The target is acylphosphatase from Bacillota: MITLQLNVYGFVQGVGFRFFTQRLADSYGDLTGFVKNEMDGSVTIEVRGPKQSVMKFVEDVKRSPAPSGHVDRVSITEIVDEKSYNGFKVIGY

The starting binder is a nanobody, numbered sequentially along its chain: QVQLQESGGGLVQAGGSLRLSCAVSGSTFIYNFMGWYRQAPGKQREFVASITSDGKAGYRDSVKGRFTISRDNAKNTVYLQMNSLKPEDTAVYYCNALRLLGLGSGRPNNYWGQGTQVTVSS

The predicted pose of the binder on its target:
Amino acid sequence: MITLQLNVYGFVQGVGFRFFTQRLADSYGDLTGFVKNEMDGSVTIEVRGPKQSVMKFVEDVKRSPAPSGHVDRVSITEIVDEKSYNGFKVIGY
Amino acid sequence: QVQLQESGGGLVQAGGSLRLSCAVSGSTFIYNFMGWYRQAPGKQREFVASITSDGKAGYRDSVKGRFTISRDNAKNTVYLQMNSLKPEDTAVYYCNALRLLGLGSGRPNNYWGQGTQVTVSS
């Protein structure tokens, strides 16, 4: 089990990015966390699950879950502190 | 060849309603996502709503509670019921069908309609 924070930059707000990210995460069956829009136009994701599922999810995010979106860059930080999440949620502002 | 055909656009006064429809022709495939996007002149195309084949829907925040997306898989058609329309909803509305998220290393098939004009007058 690992937990990552992703800071996602590109054309990622106003394109359904949060909705499609939640659908992608749920399709794994073993991921928890959230996706949130940031005031600077970026998206923050926290994702927890088995390392294999989490790393595959990261590669999928880099290809943009949203059909009209585009990901320019993803900054990845490992969260070493214990965190738990209830499902994979879309968070508002 | 897969084609998406929108209908139901037009001119309506603020506070009014329209119902958009979009049918897929050239395939009986049930796409995992069908949805609506819109683009006003000089602006970027923006997400309006999308719905999964099993009925999970997502909306742009500014249209929640006013717009309802639905689909009929047997007719391969997606609908957008737009209520309480505002002048800022004026745009060309595009239908979208998306086969799958995450087709390994390739992009999923992603089909767009030609668009239908919605004009909301004050």

All structures and outcomes here are computed predictions, and none has been measured.

Which direction does the affinity for the target move with T52S and G102K?

Prediction: Upward. In the binder's CDR2, T52 rests against target R23, whereas the smaller serine keeps no steady contact. In CDR3, G102 only grazes target D60, while the lysine lies against target S27 and hydrogen-bonds to its backbone. That new hold on a helix may help, but this trial cannot divide the credit. Both swaps enter the baseline, the best design so far and the one on which the next trial is built.

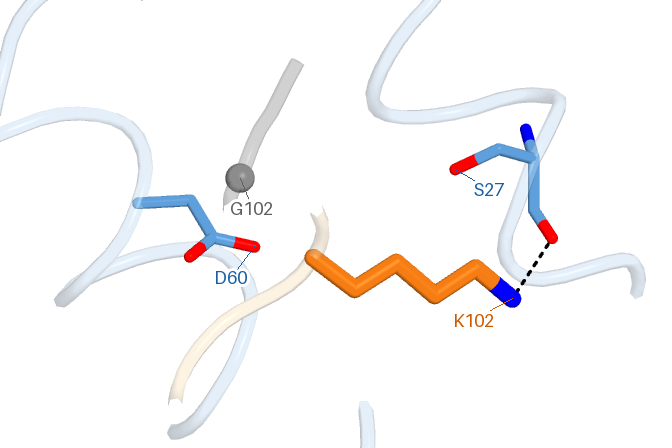
G102K beside target S27 and D60, with the old side chain in gray, the new one in orange and target residues in blue. Dashes in these pictures mark polar contacts in a single prediction; the text counts only contacts that most of the models share.

If the binder carried N96L, would its binding get stronger?

Prediction: No, it would weaken greatly. N96 in CDR3 hardly reaches target P67. Leucine packs against that proline, and binder Y37 gains a hydrogen bond to the backbone of target V15. Both changes look favorable, so the contacts do not explain the loss. The baseline keeps N96.

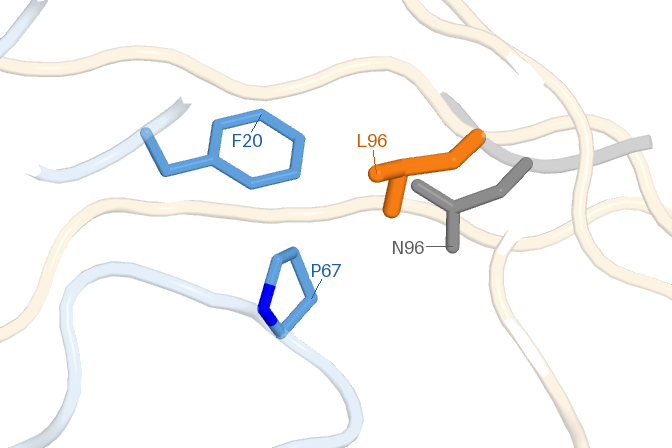
N96L with target F20 and P67.

Would S50Y hurt how this binder sticks to the target?

Prediction: Yes, it should hurt badly. S50 in CDR2 sits against target F19, and with tyrosine there the binder has no reliable placement on the target. A plausible inference is that a large ring cannot fit where serine already meets F19. The swap is dropped.

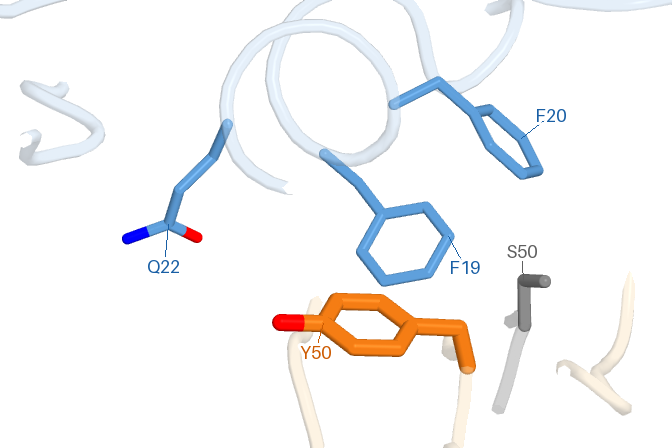
S50Y with target F19, F20 and Q22.

Relative to the baseline, is the G58S variant a tighter or a looser binder?

Prediction: Much looser. G58 in CDR2 just brushes target F19, and the serine variant's position is too uncertain for its contacts to be read. There may be no room for a side chain, or the backbone may need glycine's flexibility. G58 stays.

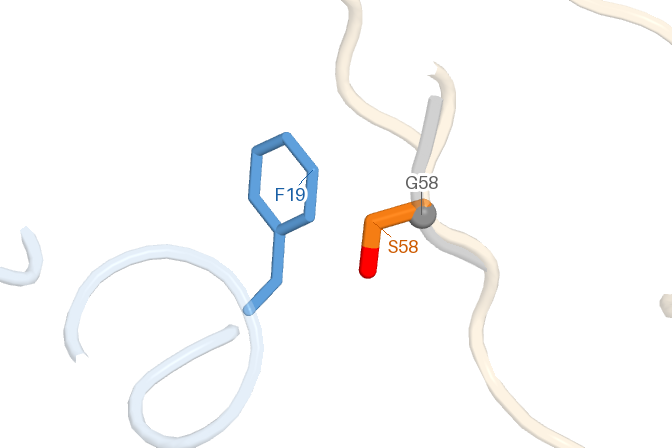
G58S near target F19, with the variant laid onto the earlier design's pose.

Which way does the affinity move with F33V, G58L and N96M together?

Prediction: Sharply downward. F33 in CDR1 lies against target F19, F20 and R23, while binder G58 and N96 lightly touch target F19 and P67, respectively. The variant settles into no dependable pose. Valine shrinks a central side chain as leucine adds bulk where even serine fared poorly, but no single swap can be blamed. None is kept.

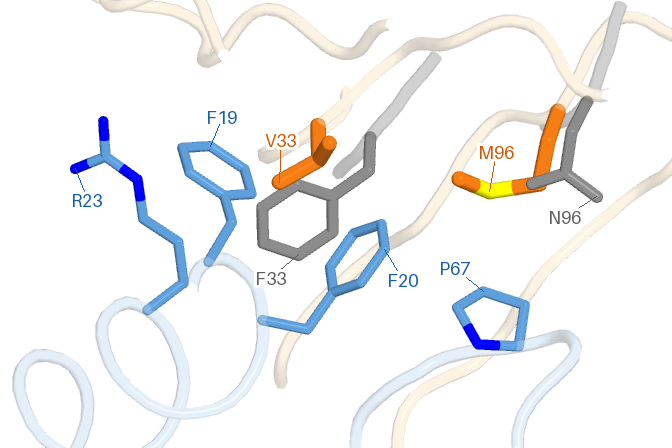
F33V and N96M with target F19, F20, R23 and P67.

If the binder carried N96S and L103M, would it hold the target more strongly?

Prediction: No, its hold would be far weaker. Both CDR3 residues start with only marginal contacts, N96 with target P67 and L103 with target K56. The variant cannot be placed with confidence, and those faint contacts do not account for so large a fall. The baseline stands.

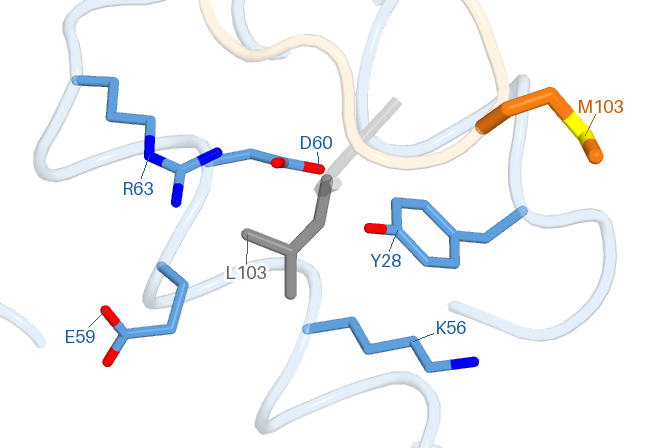
L103M laid onto the earlier design's pose, near target Y28, K56, E59, D60 and R63.

Would L103P hurt the binder's grip on the target?

Prediction: No, it should help, actually. The leucine's glancing touch on target K56 disappears and proline makes no steady contact of its own, but neighboring binder K102 now packs against target L24. Proline restricts the backbone, so it may hold CDR3 in a useful shape. P103 joins the baseline.

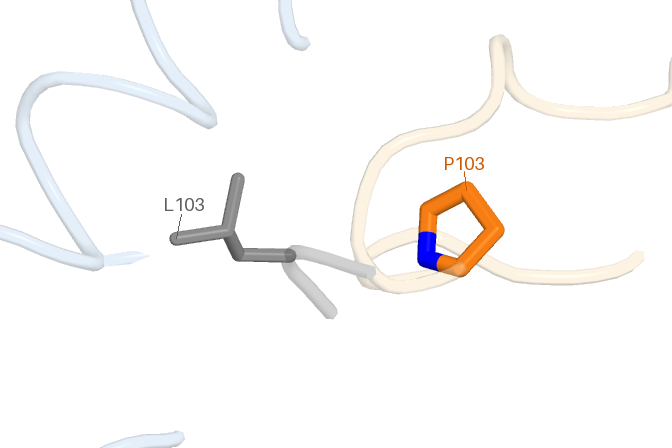
L103P, with the old binder laid onto the new pose and no target residue close enough to draw.

Is the Y31F variant a tighter or a looser binder than the baseline?

Prediction: Looser. Neither ring at this CDR1 position has a lasting contact with the target. Elsewhere, binder F47 gains target F20, but binder L101 loses target R23 and binder K102 loses target L24. Removing the hydroxyl therefore seems to act indirectly, perhaps by shifting the loops. Y31 is retained.

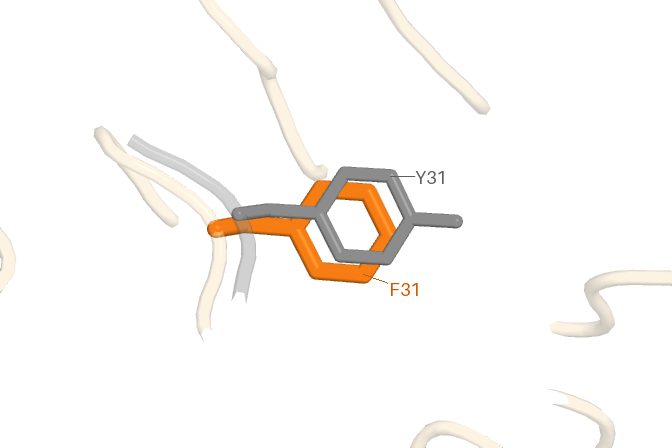
Y31F, with no target residue near enough to show.

Where does the affinity go with S50F?

Prediction: Steeply downward. In the current baseline, binder S50 touches both target F19 and F20. Phenylalanine might seem a natural partner for those rings, yet it leaves the complex without a trustworthy pose. Since tyrosine did the same, bulk is a likelier culprit than tyrosine's hydroxyl. The swap is discarded.

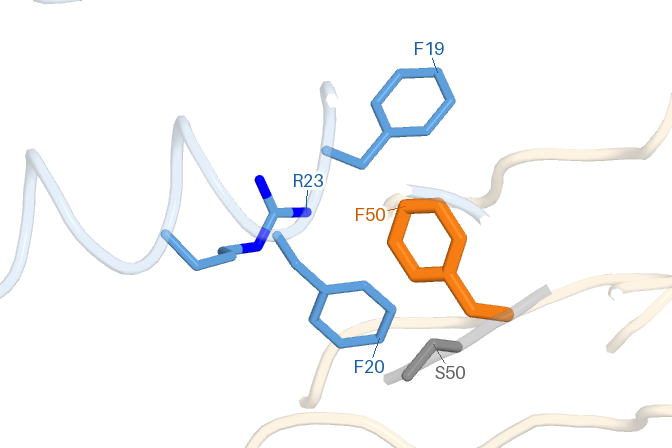
S50F with target F19, F20 and R23.

With F33I, S50G and N96L, would binding get stronger?

Prediction: Yes, it would get stronger. Binder I33 keeps the phenylalanine's contacts with target F19, F20 and R23. G50 only skims F19, where serine pressed on both rings, and L96 packs against target P67, which asparagine scarcely reached. In the binder's framework, F47 gains target F19, and Y37 both touches target V15 and hydrogen-bonds to its backbone. Binder K102 loses target L24.

N96L alone was very harmful, so its surroundings matter. Smaller residues at 33 and 50 may let the target settle in a way that accommodates the leucine. All three swaps enter the baseline.

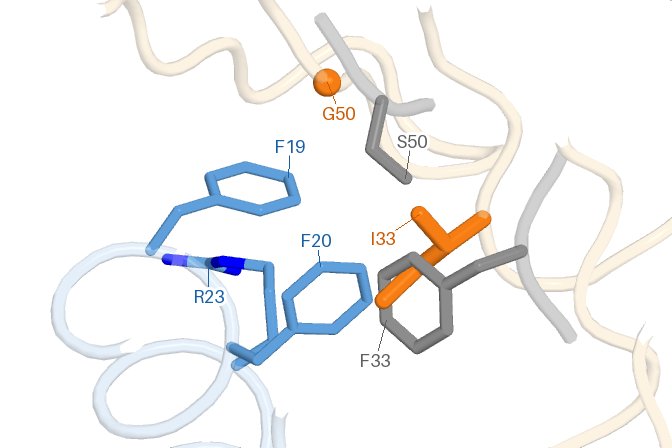
F33I and S50G with target F19, F20 and R23.

Would going back to serine with G50S hurt binding?

Prediction: Yes, it is expected to hurt a great deal. Serine restores packing against target F19, and binder L100 picks up target R23. However, binder F47 loses F19, binder L101 loses R23, and the salt bridge between binder D61 and target R18 breaks. This trial isolates position 50: glycine matters in this baseline, probably because it leaves space for F19. G50 stays.

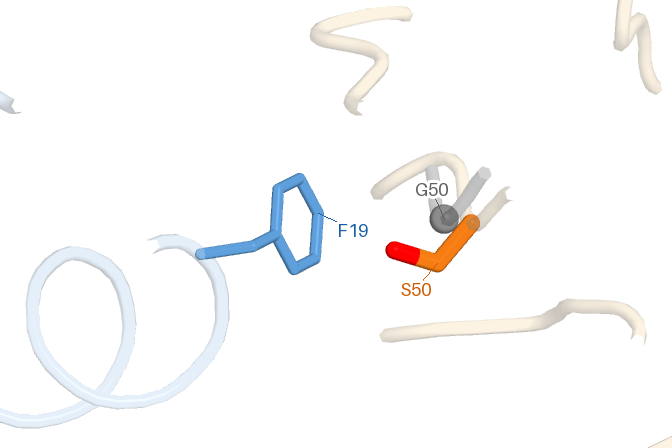
G50S with target F19.

Compared with the baseline, does the G104I variant bind more tightly or more loosely?

Prediction: More tightly. G104 in CDR3 makes a backbone hydrogen bond to target D60, while isoleucine has no stable target contact. Binder K102 regains target L24, but binder L101 loses it, and binder P103 leaves target S27 and Y28. These contacts do not explain the gain, which might come from a less flexible loop. I104 is carried forward.

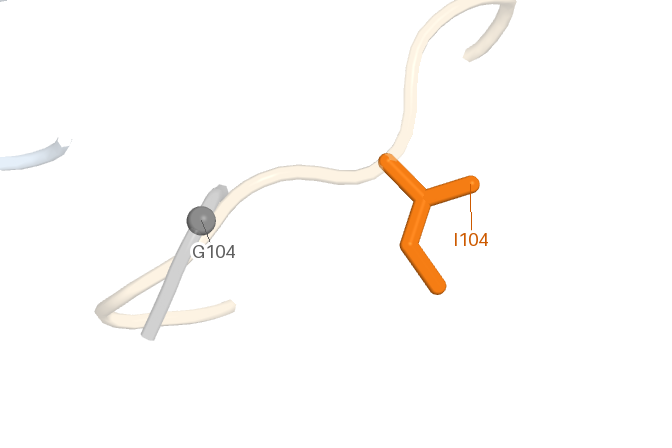
G104I, with the old binder laid onto the new pose and no target residue within drawing range.

Which direction does the affinity take with I33Y, G50S and S105R?

Prediction: Far downward. Tyrosine meets the same target residues as isoleucine, F19, F20 and R23, and serine again presses on F19. Position 105 in CDR3 has no steady contact as either serine or arginine. Binder L101 recovers target L24, while binder N110 loses target P67. G50S was very damaging alone and could be enough to explain this, leaving the other swaps' effects unclear. None is adopted.

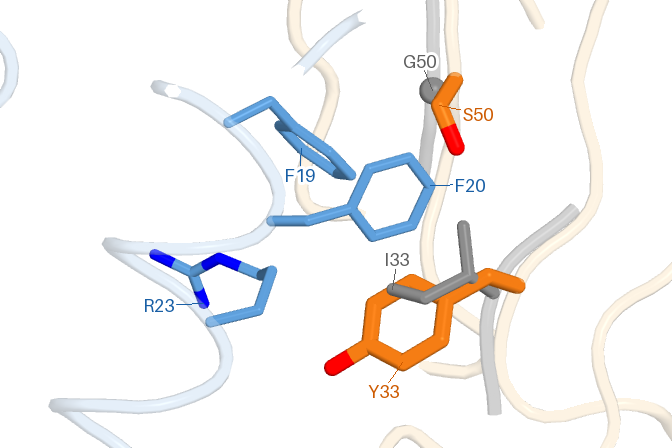
I33Y and G50S with target F19, F20 and R23.

If the binder carried G50I, S52T and K102F, would its binding strengthen?

Prediction: No, it would weaken severely. Isoleucine packs against target F19 and F20, where glycine made almost no contact. Threonine leans on target R23, where serine only grazed F19 and R23. Phenylalanine at 102 keeps target L24 but loses target D60, an acidic residue better suited to lysine. Binder I33 also loses F19, and binder N110 loses target P67. Crowding at 50 would fit the earlier trials, though any of the three may contribute. The baseline is unchanged.

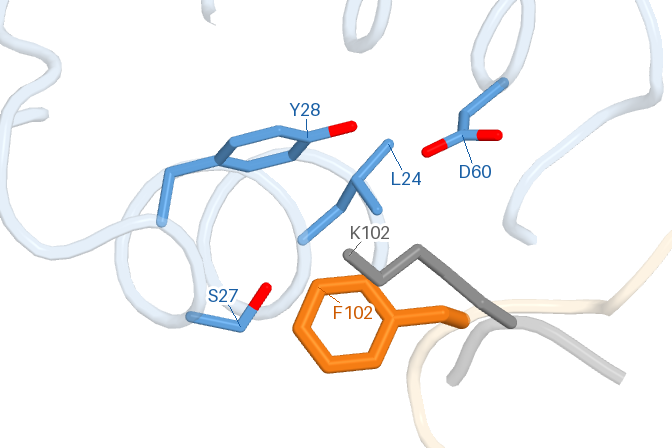
K102F with target L24, S27, Y28 and D60.

Would S52T on its own hurt how the binder sticks?

Prediction: Yes, it should hurt. Serine's light touches on target F19 and R23 give way to firmer packing on R23, with no other contact changing. The extra methyl group may crowd the arginine. This suggests that T52S contributed in the first trial, and S52 remains.

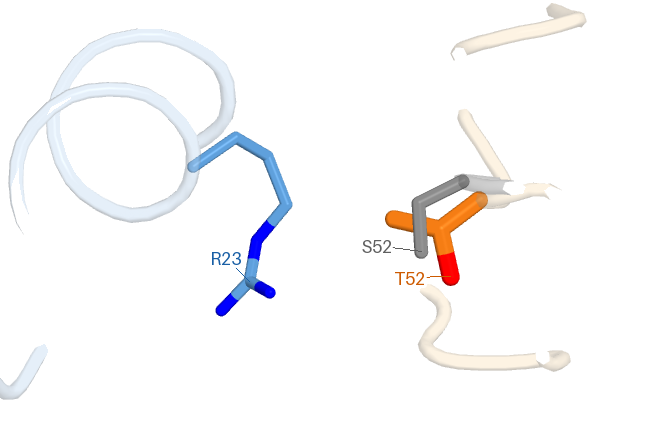
S52T with target R23.

Relative to the baseline, is the variant with I33F, K56R and K102G tighter or looser?

Prediction: Far looser. Phenylalanine at 33 keeps target F19 and F20 but loses R23. In CDR2, binder K56 lies against target R23 despite their shared positive charge; arginine does likewise and adds a salt bridge to target D26. Glycine at 102 gives up packing on target L24 and D60 for faint touches on L24, S64 and P65. Binder P103 gains target R63, and binder N110 loses target P67. The lost packing may outweigh the new salt bridge, and all three swaps are set aside.

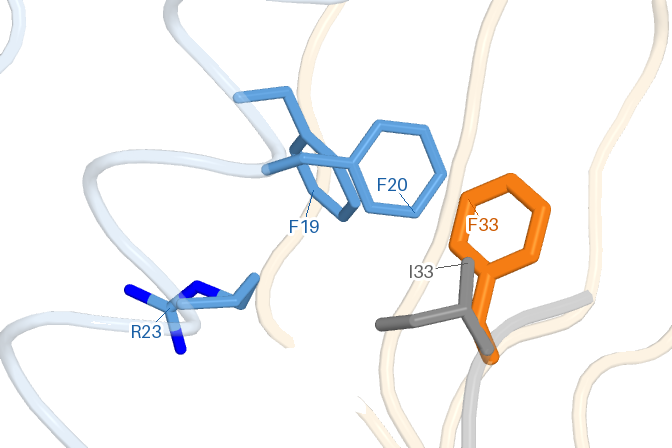
I33F with target F19, F20 and R23.

Which way do K56H, L98F and L101A move the affinity?

Prediction: Downward. Histidine at 56 stays against target R23 without the like-charge pairing. In CDR3, F98 keeps leucine's contact with target F20 and adds P67, whereas A101 loses leucine's contact with R23. Binder L100 gains R23 and binder W112 gains P67, but binder K102 loses target L24 and binder N110 loses P67. Shortening L101 may be the cost, although the swaps are not tested separately. None carries forward.

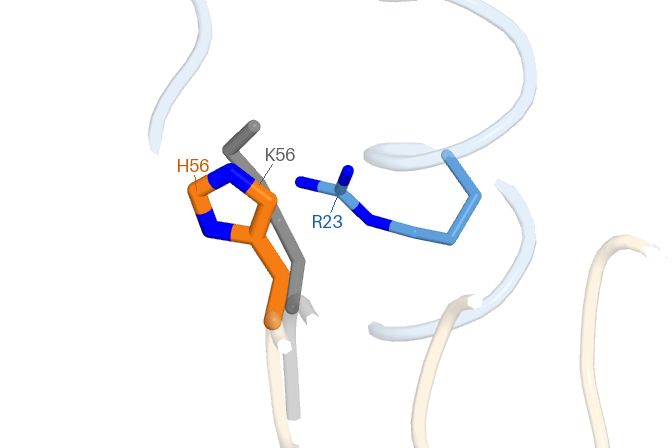
K56H with target R23.

Would a binder carrying I33Y and K56R bind more strongly?

Prediction: No, it would bind much more weakly. Tyrosine retains isoleucine's contacts with target F19, F20 and R23. Arginine forms a salt bridge with target D26 and stops packing on R23, though their like charges remain close. Binder L98 gains target P67. The contacts say little about the size of the loss, but every variant that puts a ring back at 33 fares much worse, always alongside other swaps. Neither swap is kept.

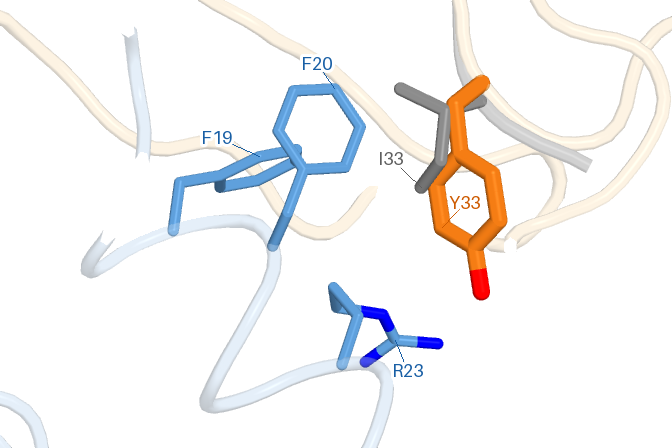
I33Y with target F19, F20 and R23.

The best design overall carries F33I, S50G, T52S, N96L, G102K, L103P and G104I. Its interface is modelled with confidence, and it is predicted to bind far better than the starting nanobody.

Its sequence is: QVQLQESGGGLVQAGGSLRLSCAVSGSTFIYNIMGWYRQAPGKQREFVAGISSDGKAGYRDSVKGRFTISRDNAKNTVYLQMNSLKPEDTAVYYCLALRLLKPISGRPNNYWGQGTQVTVSS

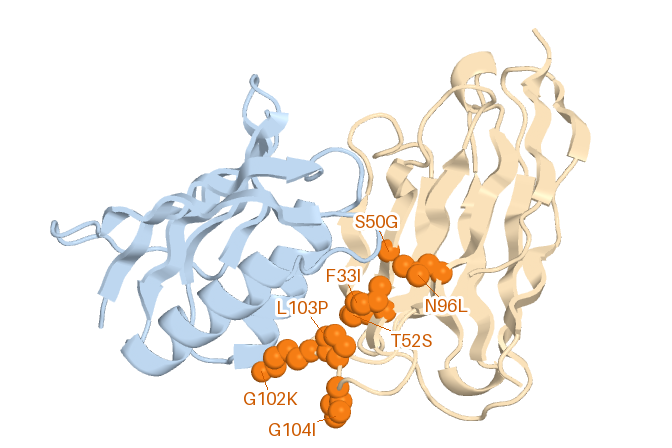
The whole final complex, with the target in pale blue, the binder in pale orange and the side chains that differ from the start as orange spheres.

What, then, does this target want from a binder? The predictions favor hydrophobic cover for target F19, F20 and R23, with enough room for those side chains. Binder I33 touches all three, F47 meets F19, L98 meets F20, and L101 and K56 lie along R23. Small residues are favored beside them: glycine at binder positions 50 and 58, and serine at 52.

Around that center, the nanobody's framework does much of the modelled work. Binder Y37 and F47 hydrogen-bond to the target backbone at V15 and G14, respectively, Q44 rests on target F11, and acidic D61 pairs with target R18. In CDR3, L96 and N110 cover target P67, though L96 is favored only in the company of I33 and G50. The long, positively charged K102 spans target L24 and D60, and P103 and I104 appear to help through loop shape.

The predictions argue against any of the side chains tried at 50 in place of glycine, against enlarging 52 or 58, and against removing the hydroxyl of Y31. Less firmly, they disfavor returning a ring to 33 or trimming L101 or K102. Above all, they favor a good fit over added contact, since several variants gain packing, a hydrogen bond or a salt bridge and are still expected to bind more weakly.